Tuning a nanobody against a Streptomyces anti-sigma factor antagonist

The starting design is a 122-residue nanobody that sits against an anti-sigma factor antagonist from Streptomyces, using all three CDRs and part of its framework. The structures and binding effects here are all computed, and would need experiments to confirm them.

Target sequence: MVMSDEWRNRPRTRVVGRTVVVELHGEIDMLTAPGISDHLDSLTTAPETDMVIDLQHVEFIDCSGLSVLCRTRRRIQERDGRLTLVVTNPYIIRTLRFAGLMGAFDVVDSDPTTPT

Starting nanobody: EVQVVESGGGLVQPGGSLRLSCAASGFTFGTSKLSIGWYRQAPGNQHERVAIISFNGVTAYPDSVKGRFTISRDNAKNTGYLQMNSLKSEDTAVYYCATAPLGRDWSGGAYWGQGTQVTVSS

Predicted complex (target, then binder):
């Protein structure tokens, strides 16, 4: 057990219709990324998975966190699913852009599964 | 393979300073696409992030060390440094360096060193 069930900002996961929504919090870095990756892998085994990863409460993401997002995108794409990122923090947006990843993801500024 | 080695730990009095070094080797990733971080663990506590520097030079610090610790990096050498000033007894811990390249397929965790002891004591 690496950084399993005991980290303070454990992902929150819910299902809305056909979509799995995973809400991440705090810092996604070399300490937290392995546990987050295991969690996301467990949710992306089925074909045609639709997933929303909500980054609105994420304060920081480093290369390890970006790599986890890339892995999850690849797993979903290989299974003909859809991945959406919810990002409002300008720092996270700039980090994605500097990494050359803005075009790799469907990025929106509000959770598409939340009723208006 | 990839290796991460910390150095620079030791015994210092409160108010003193230390500089830790983190040398990473054994990979040929682009030199600008590597995050380097310092983490610490005191006995009985969970690991705590104390500094991280991203591939684009952006740094982050928790409030407990902000203003006292400064992370820097030499991108050509994939080497990180942690300058620790105004040290307090609560900074006593094993300090670990970690490094993670940006990968398109997450195939493993970060690369962690074995740690270097920092002791702040009268």

Numbering is sequential along each chain, with no antibody scheme, and every replacement is in the binder. Binder Y39, A98, A100, A110 and W112 gather around target M30, while binder R49 forms salt bridges with target E27 and D29. CDR2 covers target F60, Y91 and F98, and CDR3 follows the target helix from C63 to R74.

Scoring I36V suggests essentially unchanged binding. Isoleucine and valine both only graze target M30 from this CDR1 position, so the starting design remains the parent sequence.

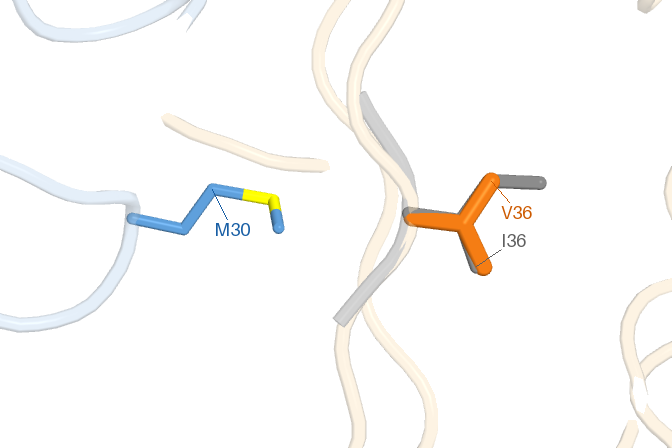
I36V beside target M30, with the old side chain gray, the new one orange and target residues blue. In every panel, a dashed line is a polar contact in that particular model; some don't hold up in repeat predictions, and the text doesn't count them.

The predicted affinity conferred by S107G/G108P exceeds that of the parent sequence. Neither original CDR3 residue holds a steady contact, but P108 now rests against target A33, S37 and V68, and G107 brushes target S67 and R71. Proline plausibly adds nonpolar surface and stiffens the loop while glycine permits the turn, though their contributions cannot be separated. Both are carried forward.

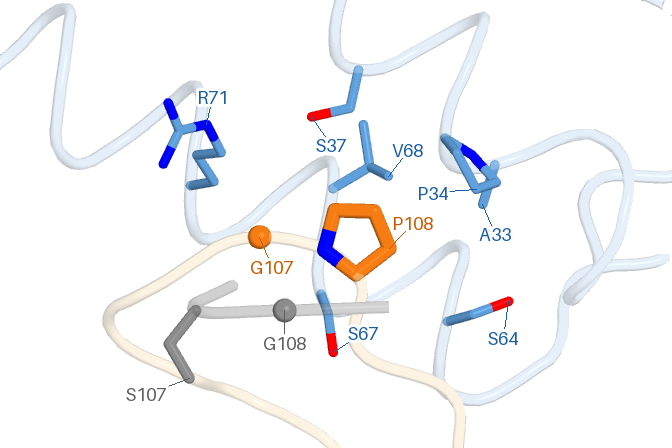
S107G/G108P near target A33, S37, S67, V68 and R71, with the old binder laid onto the new pose.

The F55V variant is predicted to leave this binder far less able to bind. In the parent sequence, this CDR2 ring lies on a hydrophobic patch of target C63, F98 and A99. With valine there is no reliable model of the complex, probably because such a short side chain cannot span the patch.

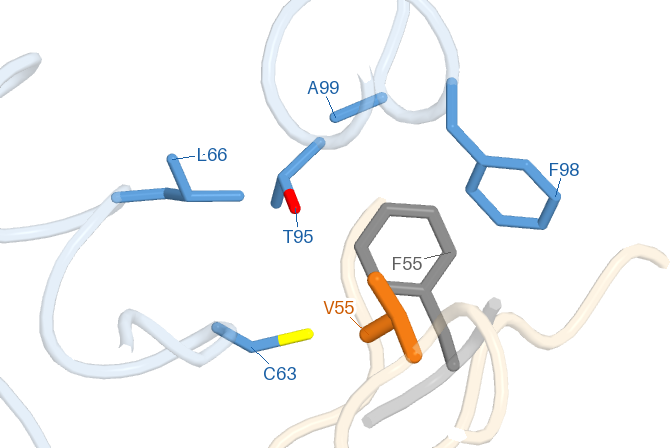
F55V with target C63, L66, T95, F98 and A99.

With S35M in place, the binder is expected to underperform the parent sequence badly. The CDR1 serine fits against target D62 and C63 and hydrogen bonds to the C63 backbone. Methionine removes the hydroxyl and adds bulk, either of which could explain why the variant cannot be placed with confidence.

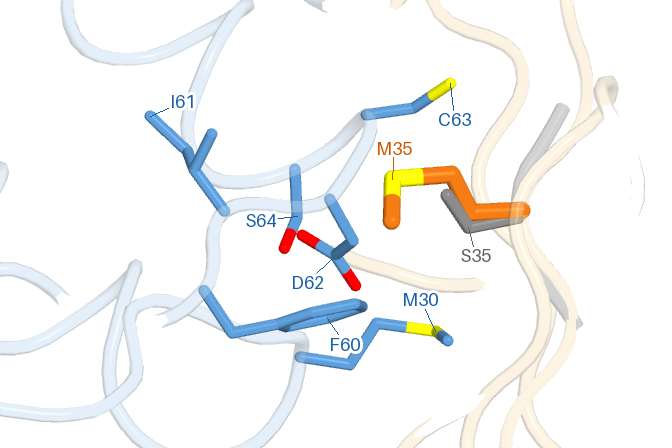
S35M laid onto the earlier pose, near target D62, C63 and S64.

Against the target, G37N/G103R is predicted to perform far worse than the parent sequence. G37 in CDR1 lightly contacts target M30, and the backbone of G103 in CDR3 hydrogen bonds to target S67. After replacement, the binding mode is uncertain. Asparagine may crowd the interface, or arginine may be repelled by target R71 and R74.

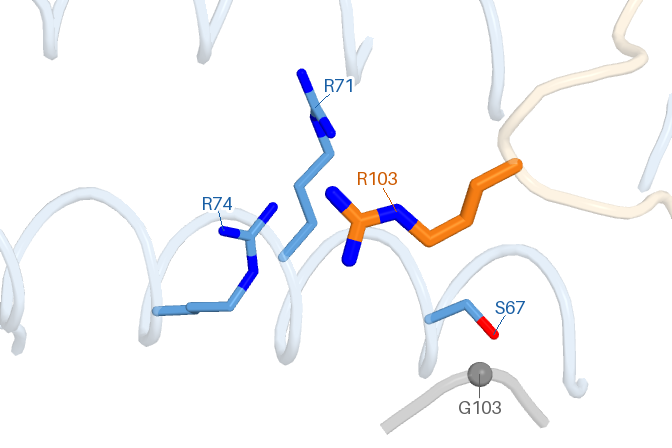
G103R laid onto the earlier pose, with target S67, R71 and R74.

Scoring G37D suggests much poorer binding, again without a dependable pose. The glycine beside target M30 may leave no room for a side chain this size, which would also fit the asparagine result. Nearby target D29 and D62 could further penalize a negative charge.

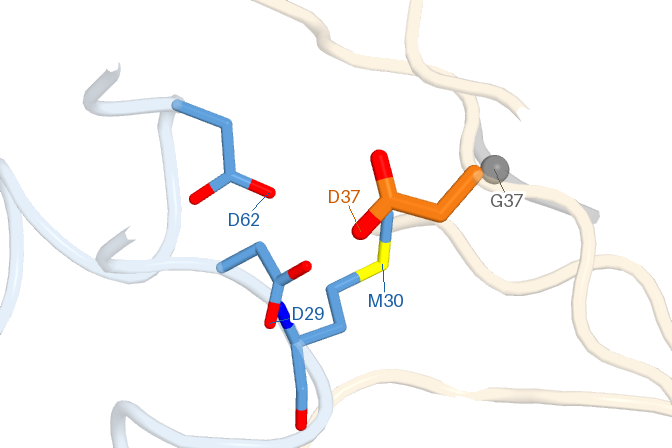
G37D laid onto the earlier pose, with target D29, M30 and D62.

The computed affinity with G103D exceeds that of the parent sequence. The backbone hydrogen bond to target S67 persists. Elsewhere, binder F55 gains packing on target T95, binder W106 gains a backbone hydrogen bond to target R71 and packing on R74, and binder A100 leaves target S64. Aspartate may suit this arginine-bearing helix or settle the loop's shape, although no new salt bridge appears. G103D joins the parent sequence.

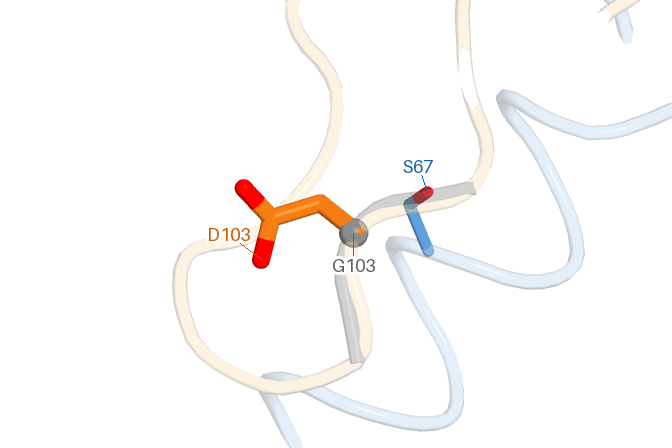
G103D beside target S67.

The G107D variant is expected to leave the binder less able to bind. Glycine's light contacts with target S67 and R71 disappear, binder W106 loses target R71 and R74, and binder P108 loses target A33, though binder A100 regains target S64. This suggests that the loop's fit depends on glycine's small size or backbone freedom.

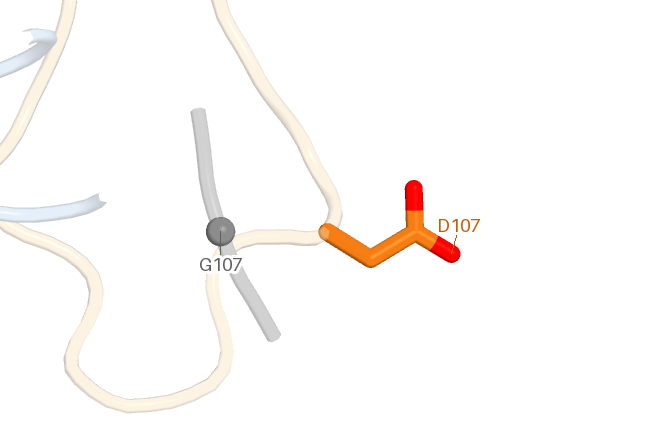
G107D, with the old binder laid onto the new pose and no target residue close enough to draw.

With R104Q/G107A in place, the modelled binder falls far short of the parent sequence. R104 skims target C70 and A99 through L101, whereas Q104 packs against C70; A107 retains only a faint contact with target R71. Binder A100, W106 and P108 change contacts just as with G107D. That points toward the missing glycine, but losing the arginine may contribute too.

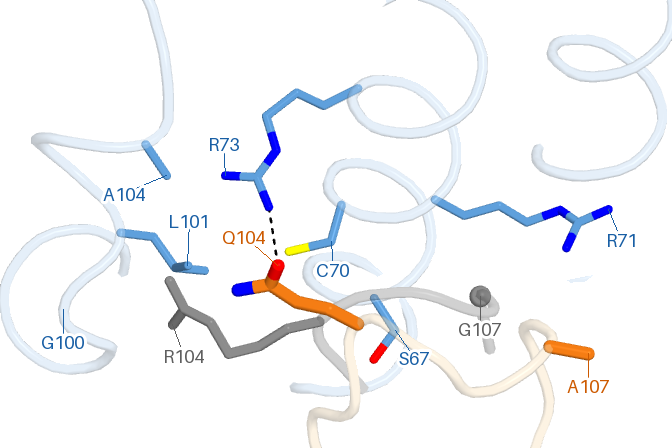
R104Q/G107A near target S67, C70, R71, G100 and L101.

Against the target, A60G is predicted to perform on par with the parent sequence. The CDR2 alanine touches target F60 and glycine does not, so that small contact seems dispensable. The replacement is not kept.

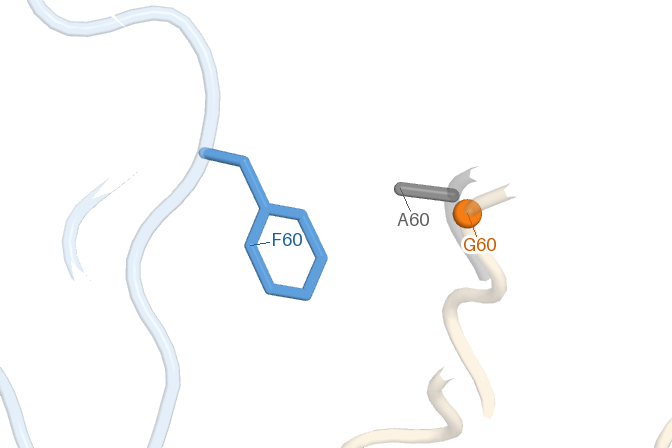
A60G beside target F60.

Scoring S54R suggests far poorer binding. This CDR2 serine lies just within reach of target F60 through C63, and arginine yields no trustworthy pose. Serine's light contacts probably mark a confined space that a long, charged side chain would overfill.

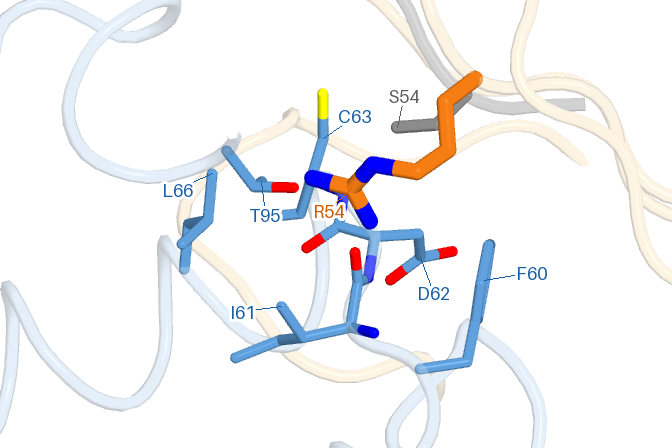
S54R laid onto the earlier pose, with target F60 through C63, L66 and T95.

The predicted affinity conferred by A60N is higher than that of the parent sequence. Asparagine, like alanine, leans on target F60. Binder Y39 switches its hydrogen bond from target D29 to the M30 backbone, and binder I52 loses contact with target D62. The gain may come from this reseating, though the contacts do not settle it. A60N is carried forward.

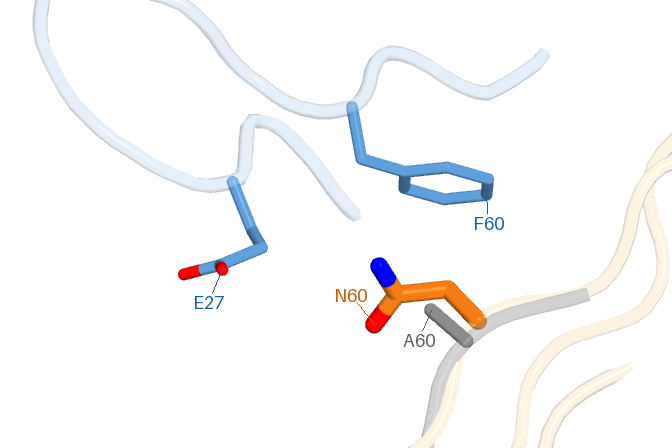
A60N with target E27 and F60.

The L34W variant is expected to leave the binder about as able to bind. Either CDR1 side chain hardly reaches target C63. A new backbone hydrogen bond from binder P101 to target S67 and packing of binder L102 on target L101 bring no clear benefit, so leucine stays.

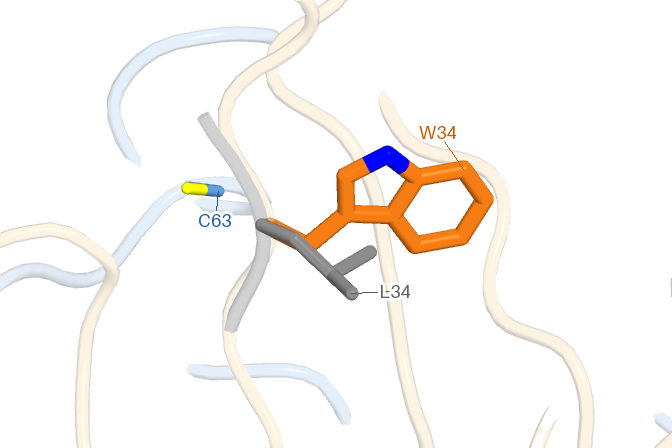
L34W beside target C63.

With K33Q in place, the binder is predicted to match the parent sequence. The CDR1 lysine's packing on target A99 gives way to glancing contacts with target C63, F98 and A99. Neither that packing nor the charge appears important, and the parent sequence stands.

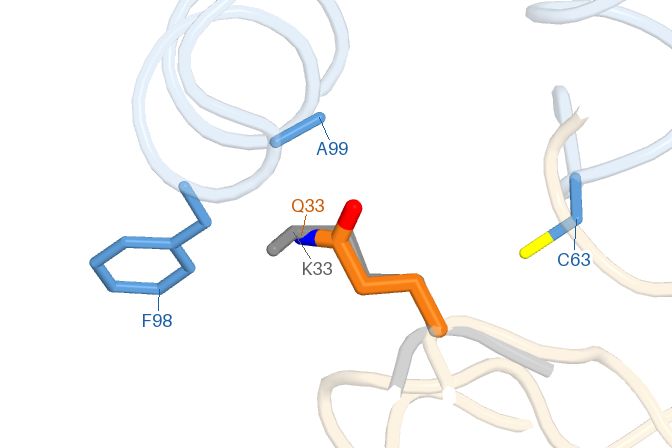
K33Q with target C63, F98 and A99.

Against the target, W106Q is computed to perform about as well as the parent sequence. Glutamine gives up packing on target R74 but keeps the backbone hydrogen bond to target R71, suggesting that the main chain matters more here than the ring. It is not adopted.

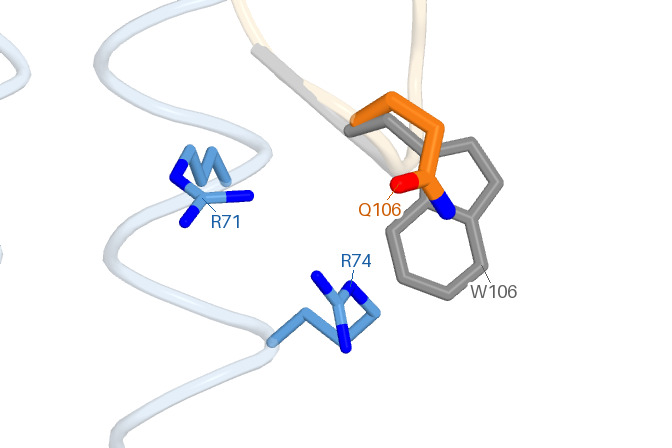
W106Q with target R71 and R74.

Scoring P101K/W106F suggests little change in binding. Lysine, like proline, only skirts target C63 and S67, while phenylalanine preserves both the backbone bond to target R71 and the packing on R74. Neither CDR3 replacement is carried forward.

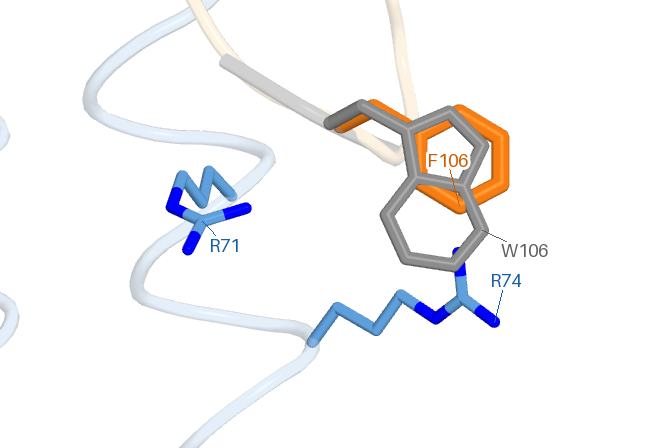
W106F with target R71 and R74.

The predicted affinity with the reversion D103G trails that of the parent sequence. The backbone bond to target S67 survives, but binder W106 loses target R71 and R74, binder P108 loses target A33, and binder A100 returns to target S64. This supports the idea that aspartate helps position the surrounding loop.

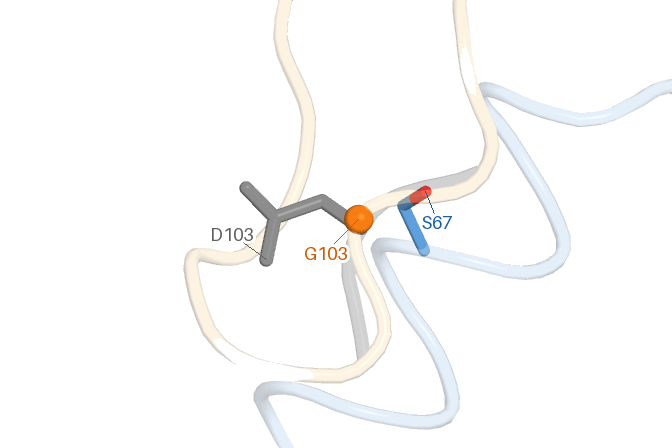
D103G beside target S67.

The N60S variant is predicted to leave the binder roughly as able to bind. Serine maintains the contact with target F60, and binder H47 picks up target M3. Either small polar residue seems to serve, and asparagine stays.

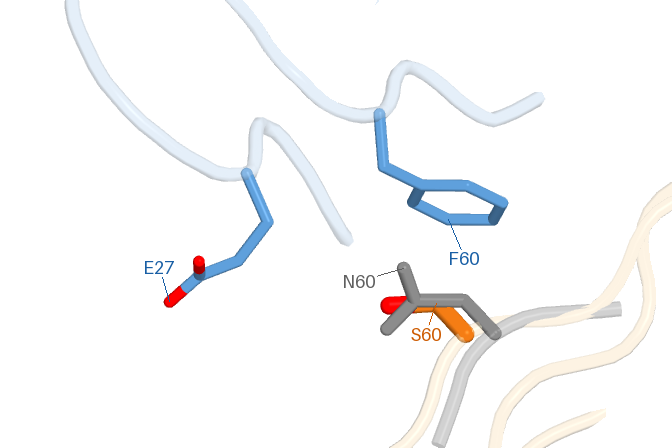
N60S with target E27 and F60.

The best design overall is A60N/G103D/S107G/G108P, which has a confidently modelled interface and is predicted to bind far better than the start.

Final nanobody: EVQVVESGGGLVQPGGSLRLSCAASGFTFGTSKLSIGWYRQAPGNQHERVAIISFNGVTNYPDSVKGRFTISRDNAKNTGYLQMNSLKSEDTAVYYCATAPLDRDWGPGAYWGQGTQVTVSS

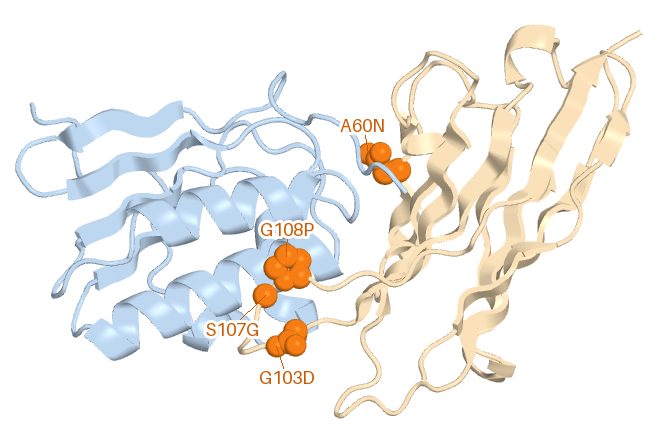
The final complex, with the target pale blue, the binder pale orange and side chains that differ from the start as orange spheres.

For this target, the predictions favor hydrophobic cover in two places: a large ring at binder 55 on target C63, L66, T95, F98 and A99, and binder Y39, A98, A100, A110 and W112 around target M30. That second group, like the salt bridge from binder R49 to target E27, appears in the models but is untested by replacement. The predictions also favor keeping binder S35, G37 and S54 small, with asparagine or serine at binder 60 against target F60.

Along the target helix carrying S67 and R71, they favor a CDR3 with aspartate at 103, glycine at 107 and proline at 108, held by backbone hydrogen bonds from 103 and 106. Binder positions 33, 34, 36, 101 and 106 tolerate the replacements tried. The changes they weigh against are shrinking binder F55 to valine, crowding positions 35, 37 or 54, and giving up the aspartate at 103 or the glycine at 107.